Student: The target is a FecR domain-containing protein from Alphaproteobacteria, possibly a single domain of it: MDLETSRPFQIRTPHAIASVRGTLYAVDVSPGATAVFVVQGQVQVGRRTGPGTVLLRPGEGVDVSPGAPLTVRRWPRERVSRLLSRFGR

The starting design is a 75-residue minibinder: MKKLKFKYFEFEDETTILGFNEKGNVVLPFESKNKKLVKKVLKYLEKKSKKSNEFKEIDLLKFEGEDYTILLIVQ

Predicted starting complex, target first:
């Protein structure tokens, strides 16, 4: 059972809440921002405190930082690919 | 996610925790150059795994001000 009964998994960081179902994604946290990148599936990303959410599709990412808009961008895959090859080969 | 087992690894420039599901697949790599942070996160993840048969969320708020990367592989 996948979509209707799939349990959403959340990663909560100082800046963002990333909510996912059956996906492959990376979360890169620094003192000033949380970056979320999606390789497969969809991830809804919102601010931990404050308004705004975006829906990320494969090849997309977002930086979440205080005071900056949530802008969906395409991300260089080298950051994620290196991490994946290390553990998902 | 179901209950996970965690292992700690050191590489040249990064320290990593690997989470393993019941089938032995890697599902939750956590990585940072800050070795002390990784050890703290490992204790958190192991405690959380012992208290629950299921991972519904990971809350990293108590590690504010740190640099790290987490990869979720959910299939």
């Amino acid at each position: 059972m996948d979509l209707e009964t799939s349990r959403p998994f959340q990663i909560r960081t100082p800046h963002a809440i990333a909510s996912v179902r059956g996906t492959l994604y990376a979360v890169d946290v620094s003192p000033g921002a949380t970056a979320v990148f999606v390789v497969q599936g969809q991830v809804q990303v919102g601010r931990r405190t404050g308004p705004g959410t975006v829906l990320l599709r494969p090849g997309e990412g977002v930086d979440v930082s205080p005071g900056a808009p949530l802008t969906v961008r395409r991300w260089p895959r080298e950051r994620v690919s290196r991490l994946l090859s290390r553990f998902g080969r | 996610m179901k209950k996970l087992k965690f292992k700690y690894f050191e590489f040249e420039d990064e320290t990593t925790i690997l989470g393993f599901n019941e089938k032995g697949n890697v599902v939750l790599p956590f990585e940072s150059k800050n070795k002390k942070l990784v050890k703290k996160v490992l204790k958190y993840l192991e405690k959380k795994s012992k208290k629950s048969n299921e991972f519904k969320e990971i809350d990293l708020l108590k590690f504010e001000g740190e640099d790290y990367t987490i990869l979720l592989i959910v299939q």

Where does it sit?

Tutor: All structures and binding changes here come from a model's predictions, not from measurement. Binder strand 4 pairs its backbone with target Gln10 and Arg12, while strand 5 pairs along target Thr23 to Val29. Other binder side chains meet a target helix bearing Leu83, Leu84, Arg86 and Phe87.

Student: Binder Leu61, in a loop, rests against target Thr13 and Arg48. What does L61S do?

Tutor: It is predicted to be beneficial and becomes the running best. Ser61 still touches target Thr13 and adds a backbone hydrogen bond to Arg12. A smaller side chain may let the loop settle closer in this design.

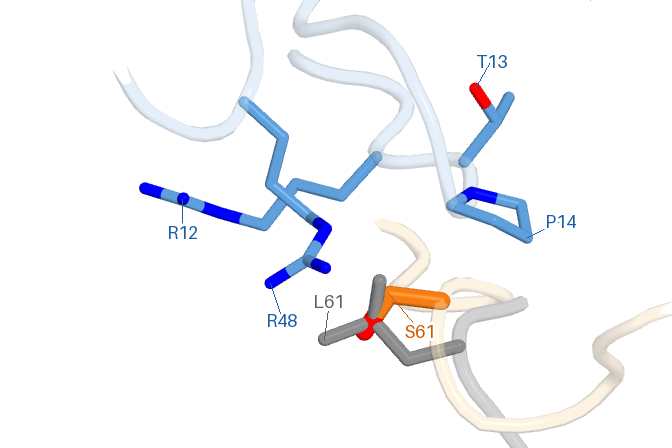
L61S near target Arg12, Thr13 and Arg48, with the old side chain gray, the new one orange and target residues blue. Dashes in these pictures mark polar contacts in a single prediction; the text counts only contacts that most of the models share.

Student: And L18W/E57F/I58K/E66S? Binder Glu57 touches target Gln10 and salt-bridges Arg12, and binder Ile58 lies against target Phe9. The binder's Leu18 and Glu66 make little or no contact.

Tutor: Predicted binding is far weaker, and the model cannot place the binder reliably. Putting charged lysine against an aromatic ring may contribute, but no swap is isolated.

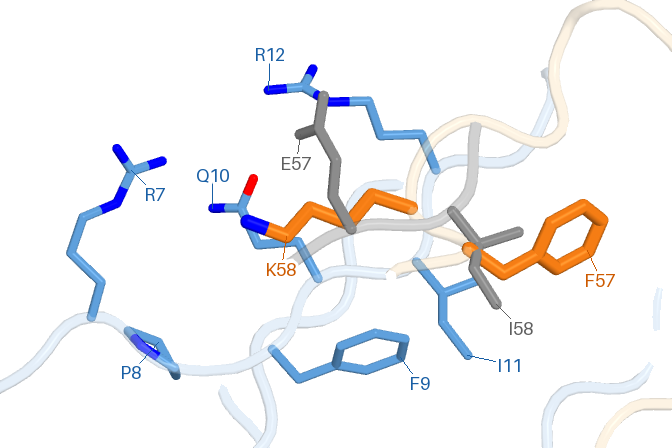
E57F/I58K, overlaid on the earlier pose, near target Phe9, Gln10 and Arg12.

Student: What about L72Q? Binder Leu72, on strand 5, contacts target Phe9 and Tyr25.

Tutor: It is predicted to be neutral and is not kept. Glutamine retains both contacts and adds a hydrogen bond to target Tyr25, perhaps offsetting the cost of burying a polar group.

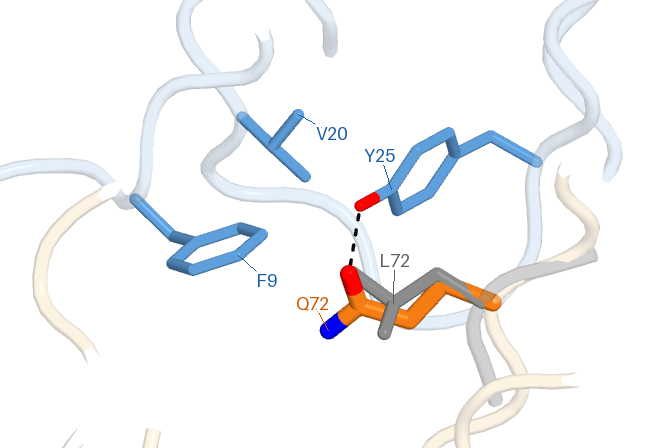
L72Q beside target Phe9, Val20 and Tyr25.

Student: Binder Pro29, on strand 3, leans on target Phe87. How does P29E fare?

Tutor: Predicted binding is about the same, so proline stays. Glutamate also reaches target Phe87, and its methylene groups may substitute for the proline ring.

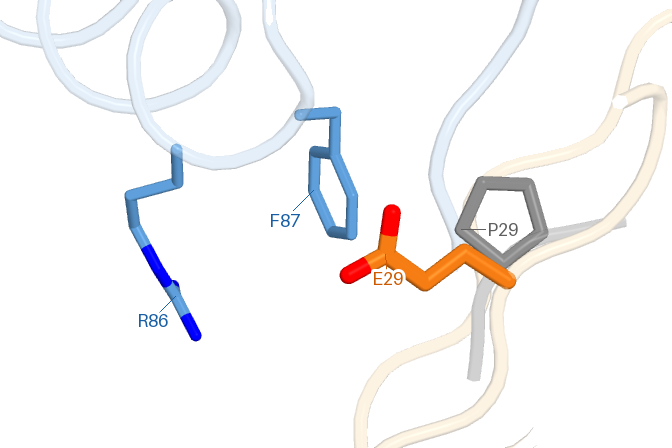
P29E beside target Arg86 and Phe87.

Student: What of E14K/D67S/L72Q? Binder Glu14 has no lasting contact, Asp67 touches target Ser30 and Pro31, and binder Leu72 meets the two aromatic rings.

Tutor: The modelled interface improves, and all three swaps carry forward. Lys14 makes no stable contact, Ser67 only grazes the target, and Gln72 hydrogen-bonds to target Tyr25. Since L72Q alone is neutral, the gain probably involves the other swaps, which make the binder less negative.

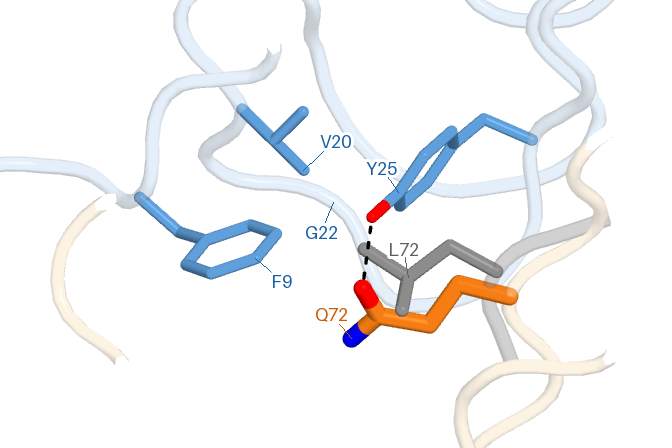
L72Q among target Phe9, Val20, Gly22 and Tyr25.

Student: And E57P, at the glutamate that meets target Gln10 and Arg12?

Tutor: This mutant is predicted to bind more weakly. Proline still touches target Gln10, but the salt bridge goes, as does binder Lys56's backbone bond to that glutamine. Proline's constrained backbone probably disturbs the strand pairing.

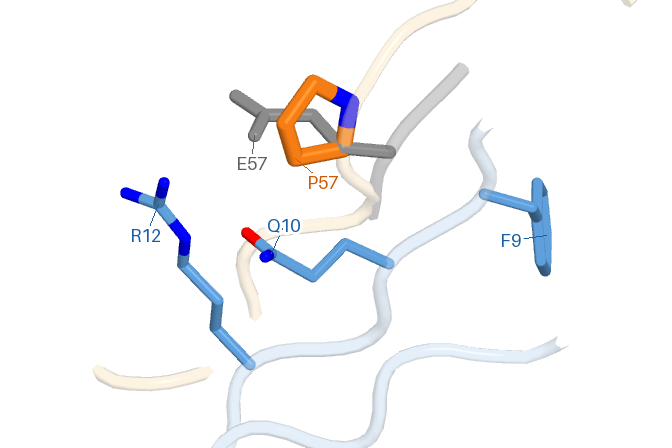
E57P beside target Phe9, Gln10 and Arg12.

Student: How about E31K/E57L/L60Q/S67N? Binder Glu31 and Glu57 salt-bridge target Arg86 and Arg12, respectively. Binder Leu60 bonds to the latter's backbone, and Ser67 is peripheral.

Tutor: By the model, it is far less likely to bind, with no dependable placement. Removing two partners for target arginines is a plausible cause, though unproven.

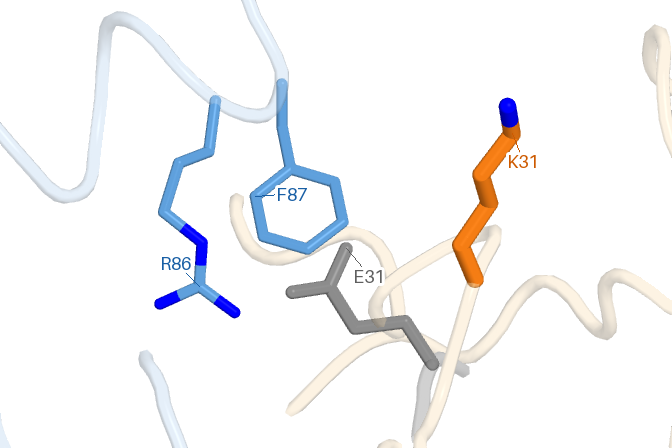
E31K, overlaid on the earlier pose, near target Arg86 and Phe87.

Student: Binder Ser61 now touches target Arg48 and bonds to Arg12's backbone. What does S61A do?

Tutor: Predicted binding hardly moves, and serine stays. Alanine makes the same contacts, suggesting that the hydroxyl is dispensable.

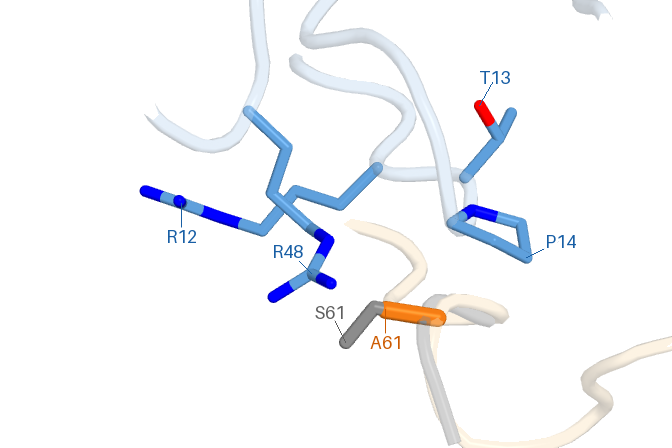
S61A beside target Arg12, Thr13 and Arg48.

Student: And I73L? Binder Ile73, on strand 5, sits against target Leu24.

Tutor: Predicted binding is much stronger, giving a new running best. Leu73 reaches target Leu84, while binder Phe55, Ile58 and Thr69 gain packing against target Phe9, Ile11 and Asp28, respectively, although some hydrogen bonds disappear. Removing isoleucine's branch next to the backbone may let the whole interface reseat.

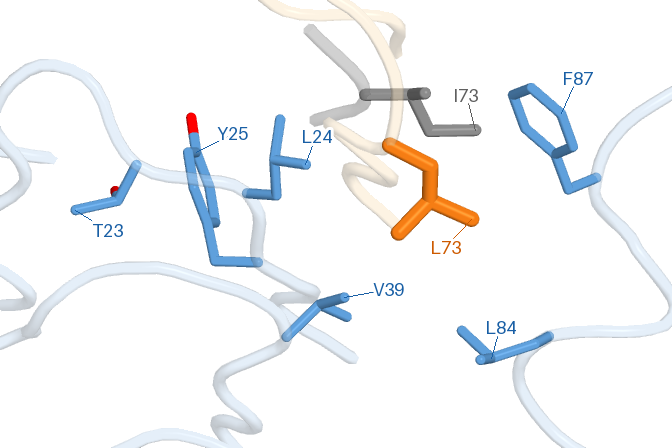
I73L near target Leu24, Leu84 and Phe87.

Student: What about F11L/E31K/Q72I/V74T? Binder Phe11 now lacks a stable contact, Glu31 and Val74 only brush the target, and Gln72 pairs with target Tyr25.

Tutor: The modelled interface deteriorates sharply. Yet Ile72 contacts target Phe9, Ile11, Tyr25 and Val27, and binder Thr74 hydrogen-bonds to target Gly22 and Thr23. Binder Lys31 lies against target Arg86, so repulsion may contribute. Extra contacts do not guarantee a better prediction.

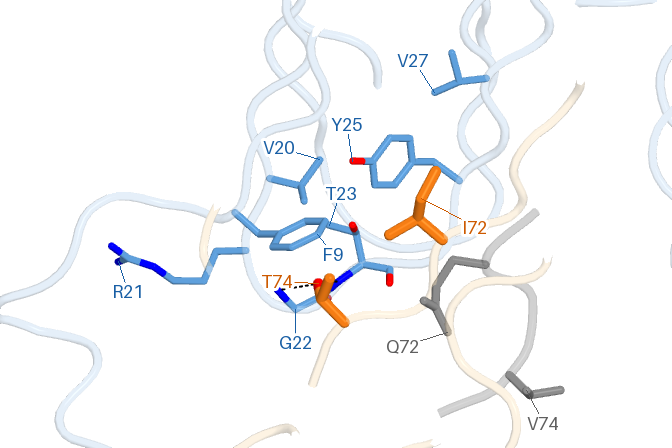
Q72I/V74T near target Phe9, Gly22, Thr23 and Tyr25.

Student: And E31I alone, where the glutamate skims target Arg86?

Tutor: It is predicted to be strongly deleterious. Ile31 meets target Phe87, but binder Leu28, Ile58 and Ile70 lose contact with target Phe9, Ile11 and Tyr25, respectively. In this sequence context, the new contact may come at the expense of packing elsewhere.

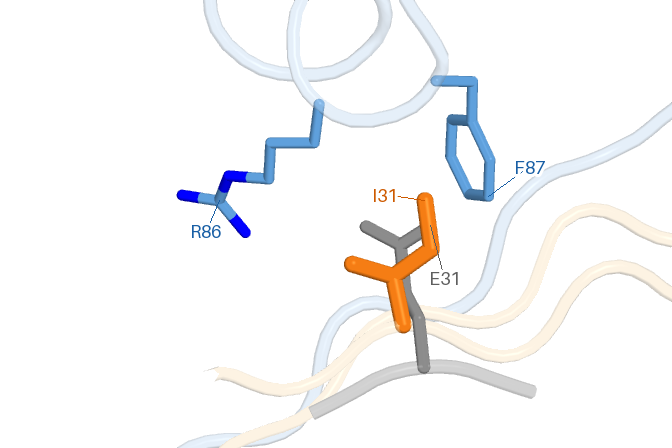
E31I beside target Arg86 and Phe87.

Student: Binder Pro29 has no persistent contact in the running best. What does P29E do here?

Tutor: Again it is predicted to be neutral and is set aside. Glu29 touches target Phe87, while gains and losses elsewhere seem to cancel.

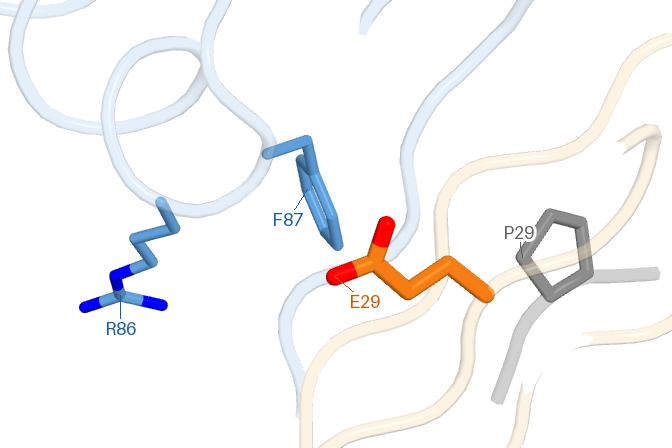
P29E near target Arg86 and Phe87.

Student: How does E57L/E66I/V74W/Q75M fare? Binder Glu57 rests on target Gln10, and binder Gln75 on target Leu24. The binder's Glu66 and Val74 make only glancing contact.

Tutor: Predicted binding is much weaker. Leu57 touches target Gln10 and Arg12, binder Trp74 meets target Gly22 and Thr23, and the other new residues hardly reach the target. Binder Leu73 shifts from target Leu84 to Leu24. The bulky tryptophan may displace strand 5, or the missing negative charge near target Arg12 may matter.

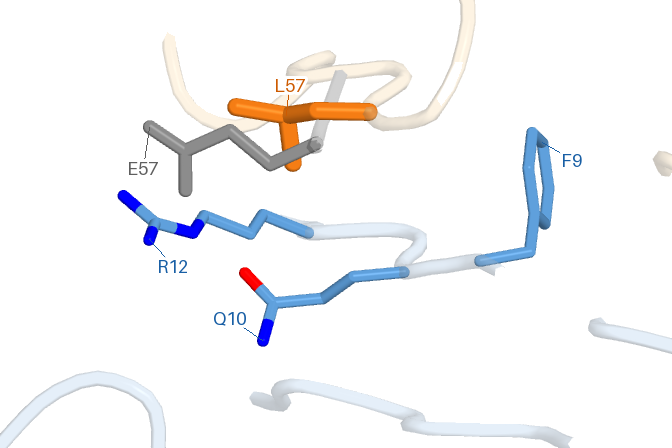
E57L beside target Phe9, Gln10 and Arg12.

Student: What about P29E/E31I/F55I/T69S? Binder Pro29 and Glu31 make little or no contact, binder Phe55 touches target Phe9, and binder Thr69 hydrogen-bonds to target Asp28 and Arg86.

Tutor: This mutant is predicted to bind more tightly and becomes the running best. Ser69 keeps those hydrogen bonds and joins Glu29 and Ile31 around target Phe87, while binder Ile55 scarcely reaches target Phe9. Given how P29E and E31I fare separately, the swaps may cooperate around the helix, but none earns the credit alone.

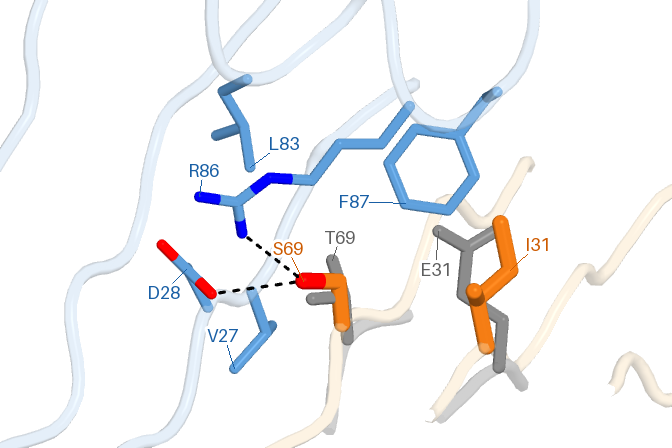
E31I/T69S near target Asp28, Arg86 and Phe87.

Student: And M1F/E57R/L60N/E64Q? Binder Met1, Glu57 and Glu64 touch target Phe9, Gln10 and Pro14, respectively, and binder Leu60 bonds to target Arg12's backbone.

Tutor: By the model, this mutant is much less likely to bind. Phe1, Asn60 and Gln64 keep their predecessors' contacts, but binder Arg57 brings a positive charge close to target Arg12. That repulsion is the likeliest cause, though the swap is not isolated.

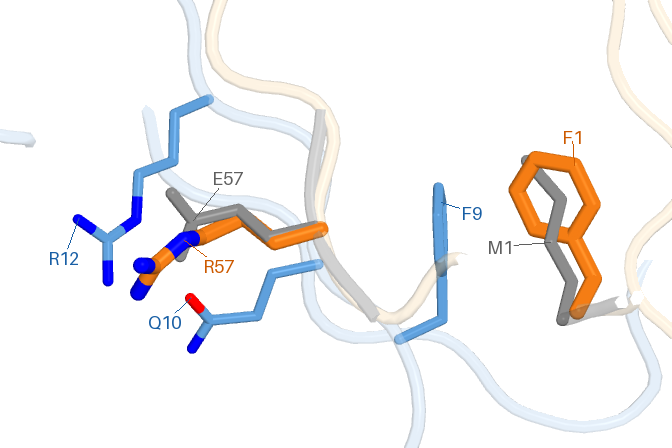
M1F/E57R near target Phe9, Gln10 and Arg12.

Student: What does L42F/S61I/L73K do? Leu42, in the binder's helix, has no lasting target contact, binder Ser61 now only skims target Arg12 and its surroundings, and binder Leu73 touches target Leu24.

Tutor: Predicted binding is essentially unchanged, so the running best stands. Ile61 lies against target Arg12 and Arg48, binder Lys73 just grazes target Thr23 and Leu24, and binder Phe42 stays out of contact. A gain may offset a loss, or these positions may simply be tolerant in this design.

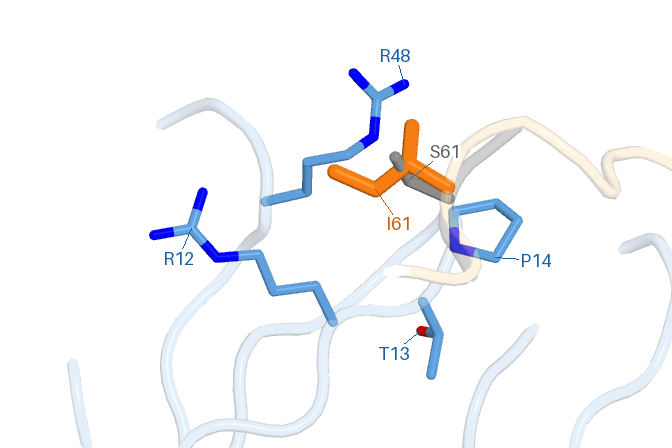
S61I beside target Arg12, Thr13 and Arg48.

Student: How about E57P/E66D/Y68M? Binder Glu57 touches target Gln10, binder Glu66 is at the fringe, and binder Tyr68 pairs with target Val29 and rests against it.

Tutor: It is predicted to be strongly deleterious. Met68 keeps tyrosine's contacts, Asp66 stays peripheral, and Pro57 touches target Gln10 and Arg12. As with E57P alone, binder Lys56 loses its backbone bond to target Gln10, so the proline probably contributes.

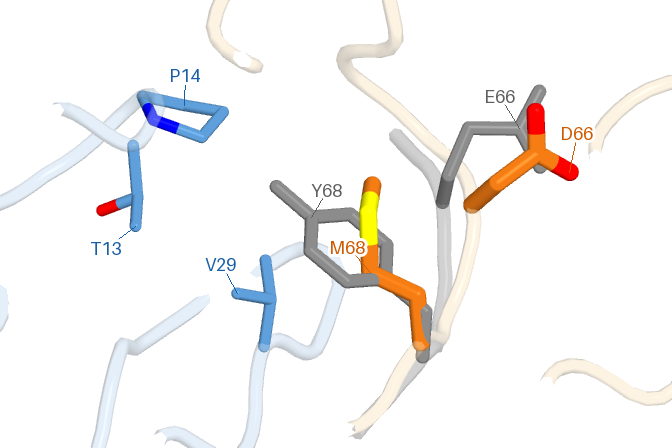
E66D/Y68M near target Thr13, Pro14 and Val29.

Student: And L73N, at the leucine against target Leu24?

Tutor: The modelled interface holds about level, and leucine stays. Asn73 only brushes target Thr23 and Leu24. Leucine, lysine and asparagine all lack isoleucine's branch next to the backbone, which suggests that shape matters more here than hydrophobicity.

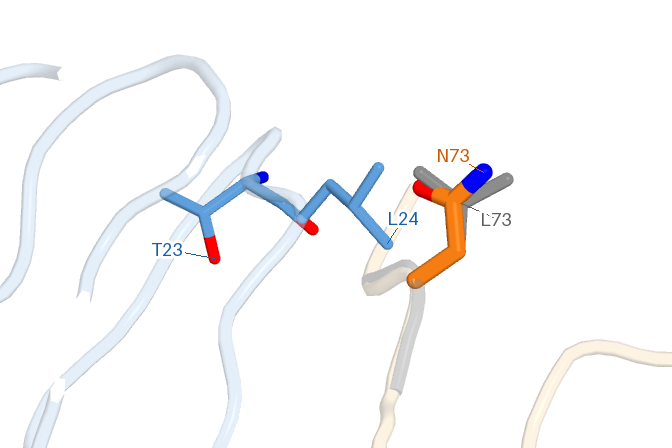
L73N beside target Thr23 and Leu24.

Student: Binder Ile70, on strand 5, pairs its backbone with target Val27. What does I70L do?

Tutor: It is predicted to be neutral and is not adopted. Leu70 keeps the pairing and adds a contact with target Ile11. Either aliphatic side chain seems to fit.

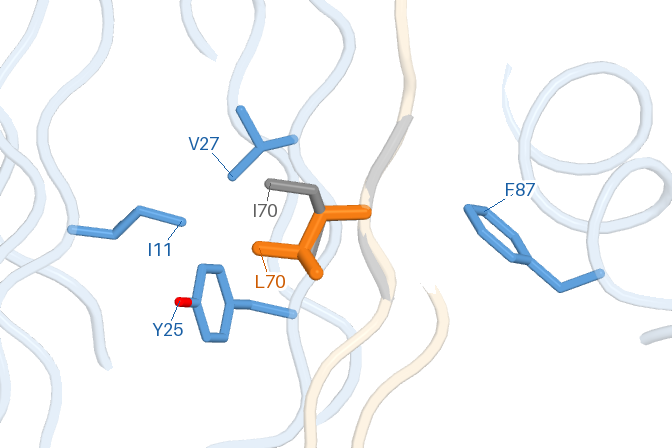
I70L among target Ile11, Tyr25 and Val27.

Student: Which design is best overall?

Tutor: The one carrying E14K/P29E/E31I/F55I/L61S/D67S/T69S/L72Q/I73L. It is predicted to bind far more tightly than the start, and the model is confident of its interface. Its sequence is: MKKLKFKYFEFEDKTTILGFNEKGNVVLEFISKNKKLVKKVLKYLEKKSKKSNEIKEIDLSKFEGESYSILQLVQ

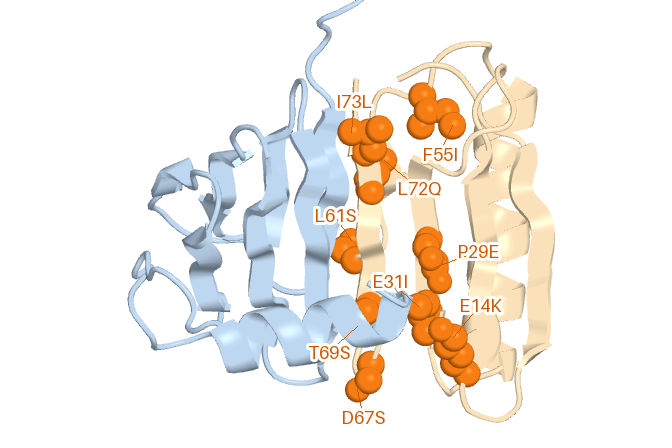
The final complex, with the target pale blue, the binder pale orange and side chains that differ from the start as orange spheres.

Student: What does this target want from a binder?

Tutor: The predictions favor backbone pairing along two strand edges: binder positions 56 to 60 with target Gln10 and Arg12, and binder positions 68 to 74 with target Gly22 to Val29. Hydrophobic side chains support that pairing, with binder Ile58 against target Phe9 and Ile11, and binder Leu71 against target Leu24, Ala26 and Phe87. At the helix, they favor binder Glu29, Ile31 and Ser69 as a group around target Phe87, with the serine hydrogen-bonding to target Asp28 and Arg86.

Binder position 57 does best as glutamate, since every mutant replacing it is predicted to bind more weakly. Position 73 seems to prefer a side chain unbranched next to the backbone, position 61 does well with serine or alanine, and position 72 accepts leucine or glutamine. The predictions argue against proline in strand 4 and against E31I on its own. Less certainly, because those swaps come with others, they also disfavor positive charge at binder positions 31, 57 and 58.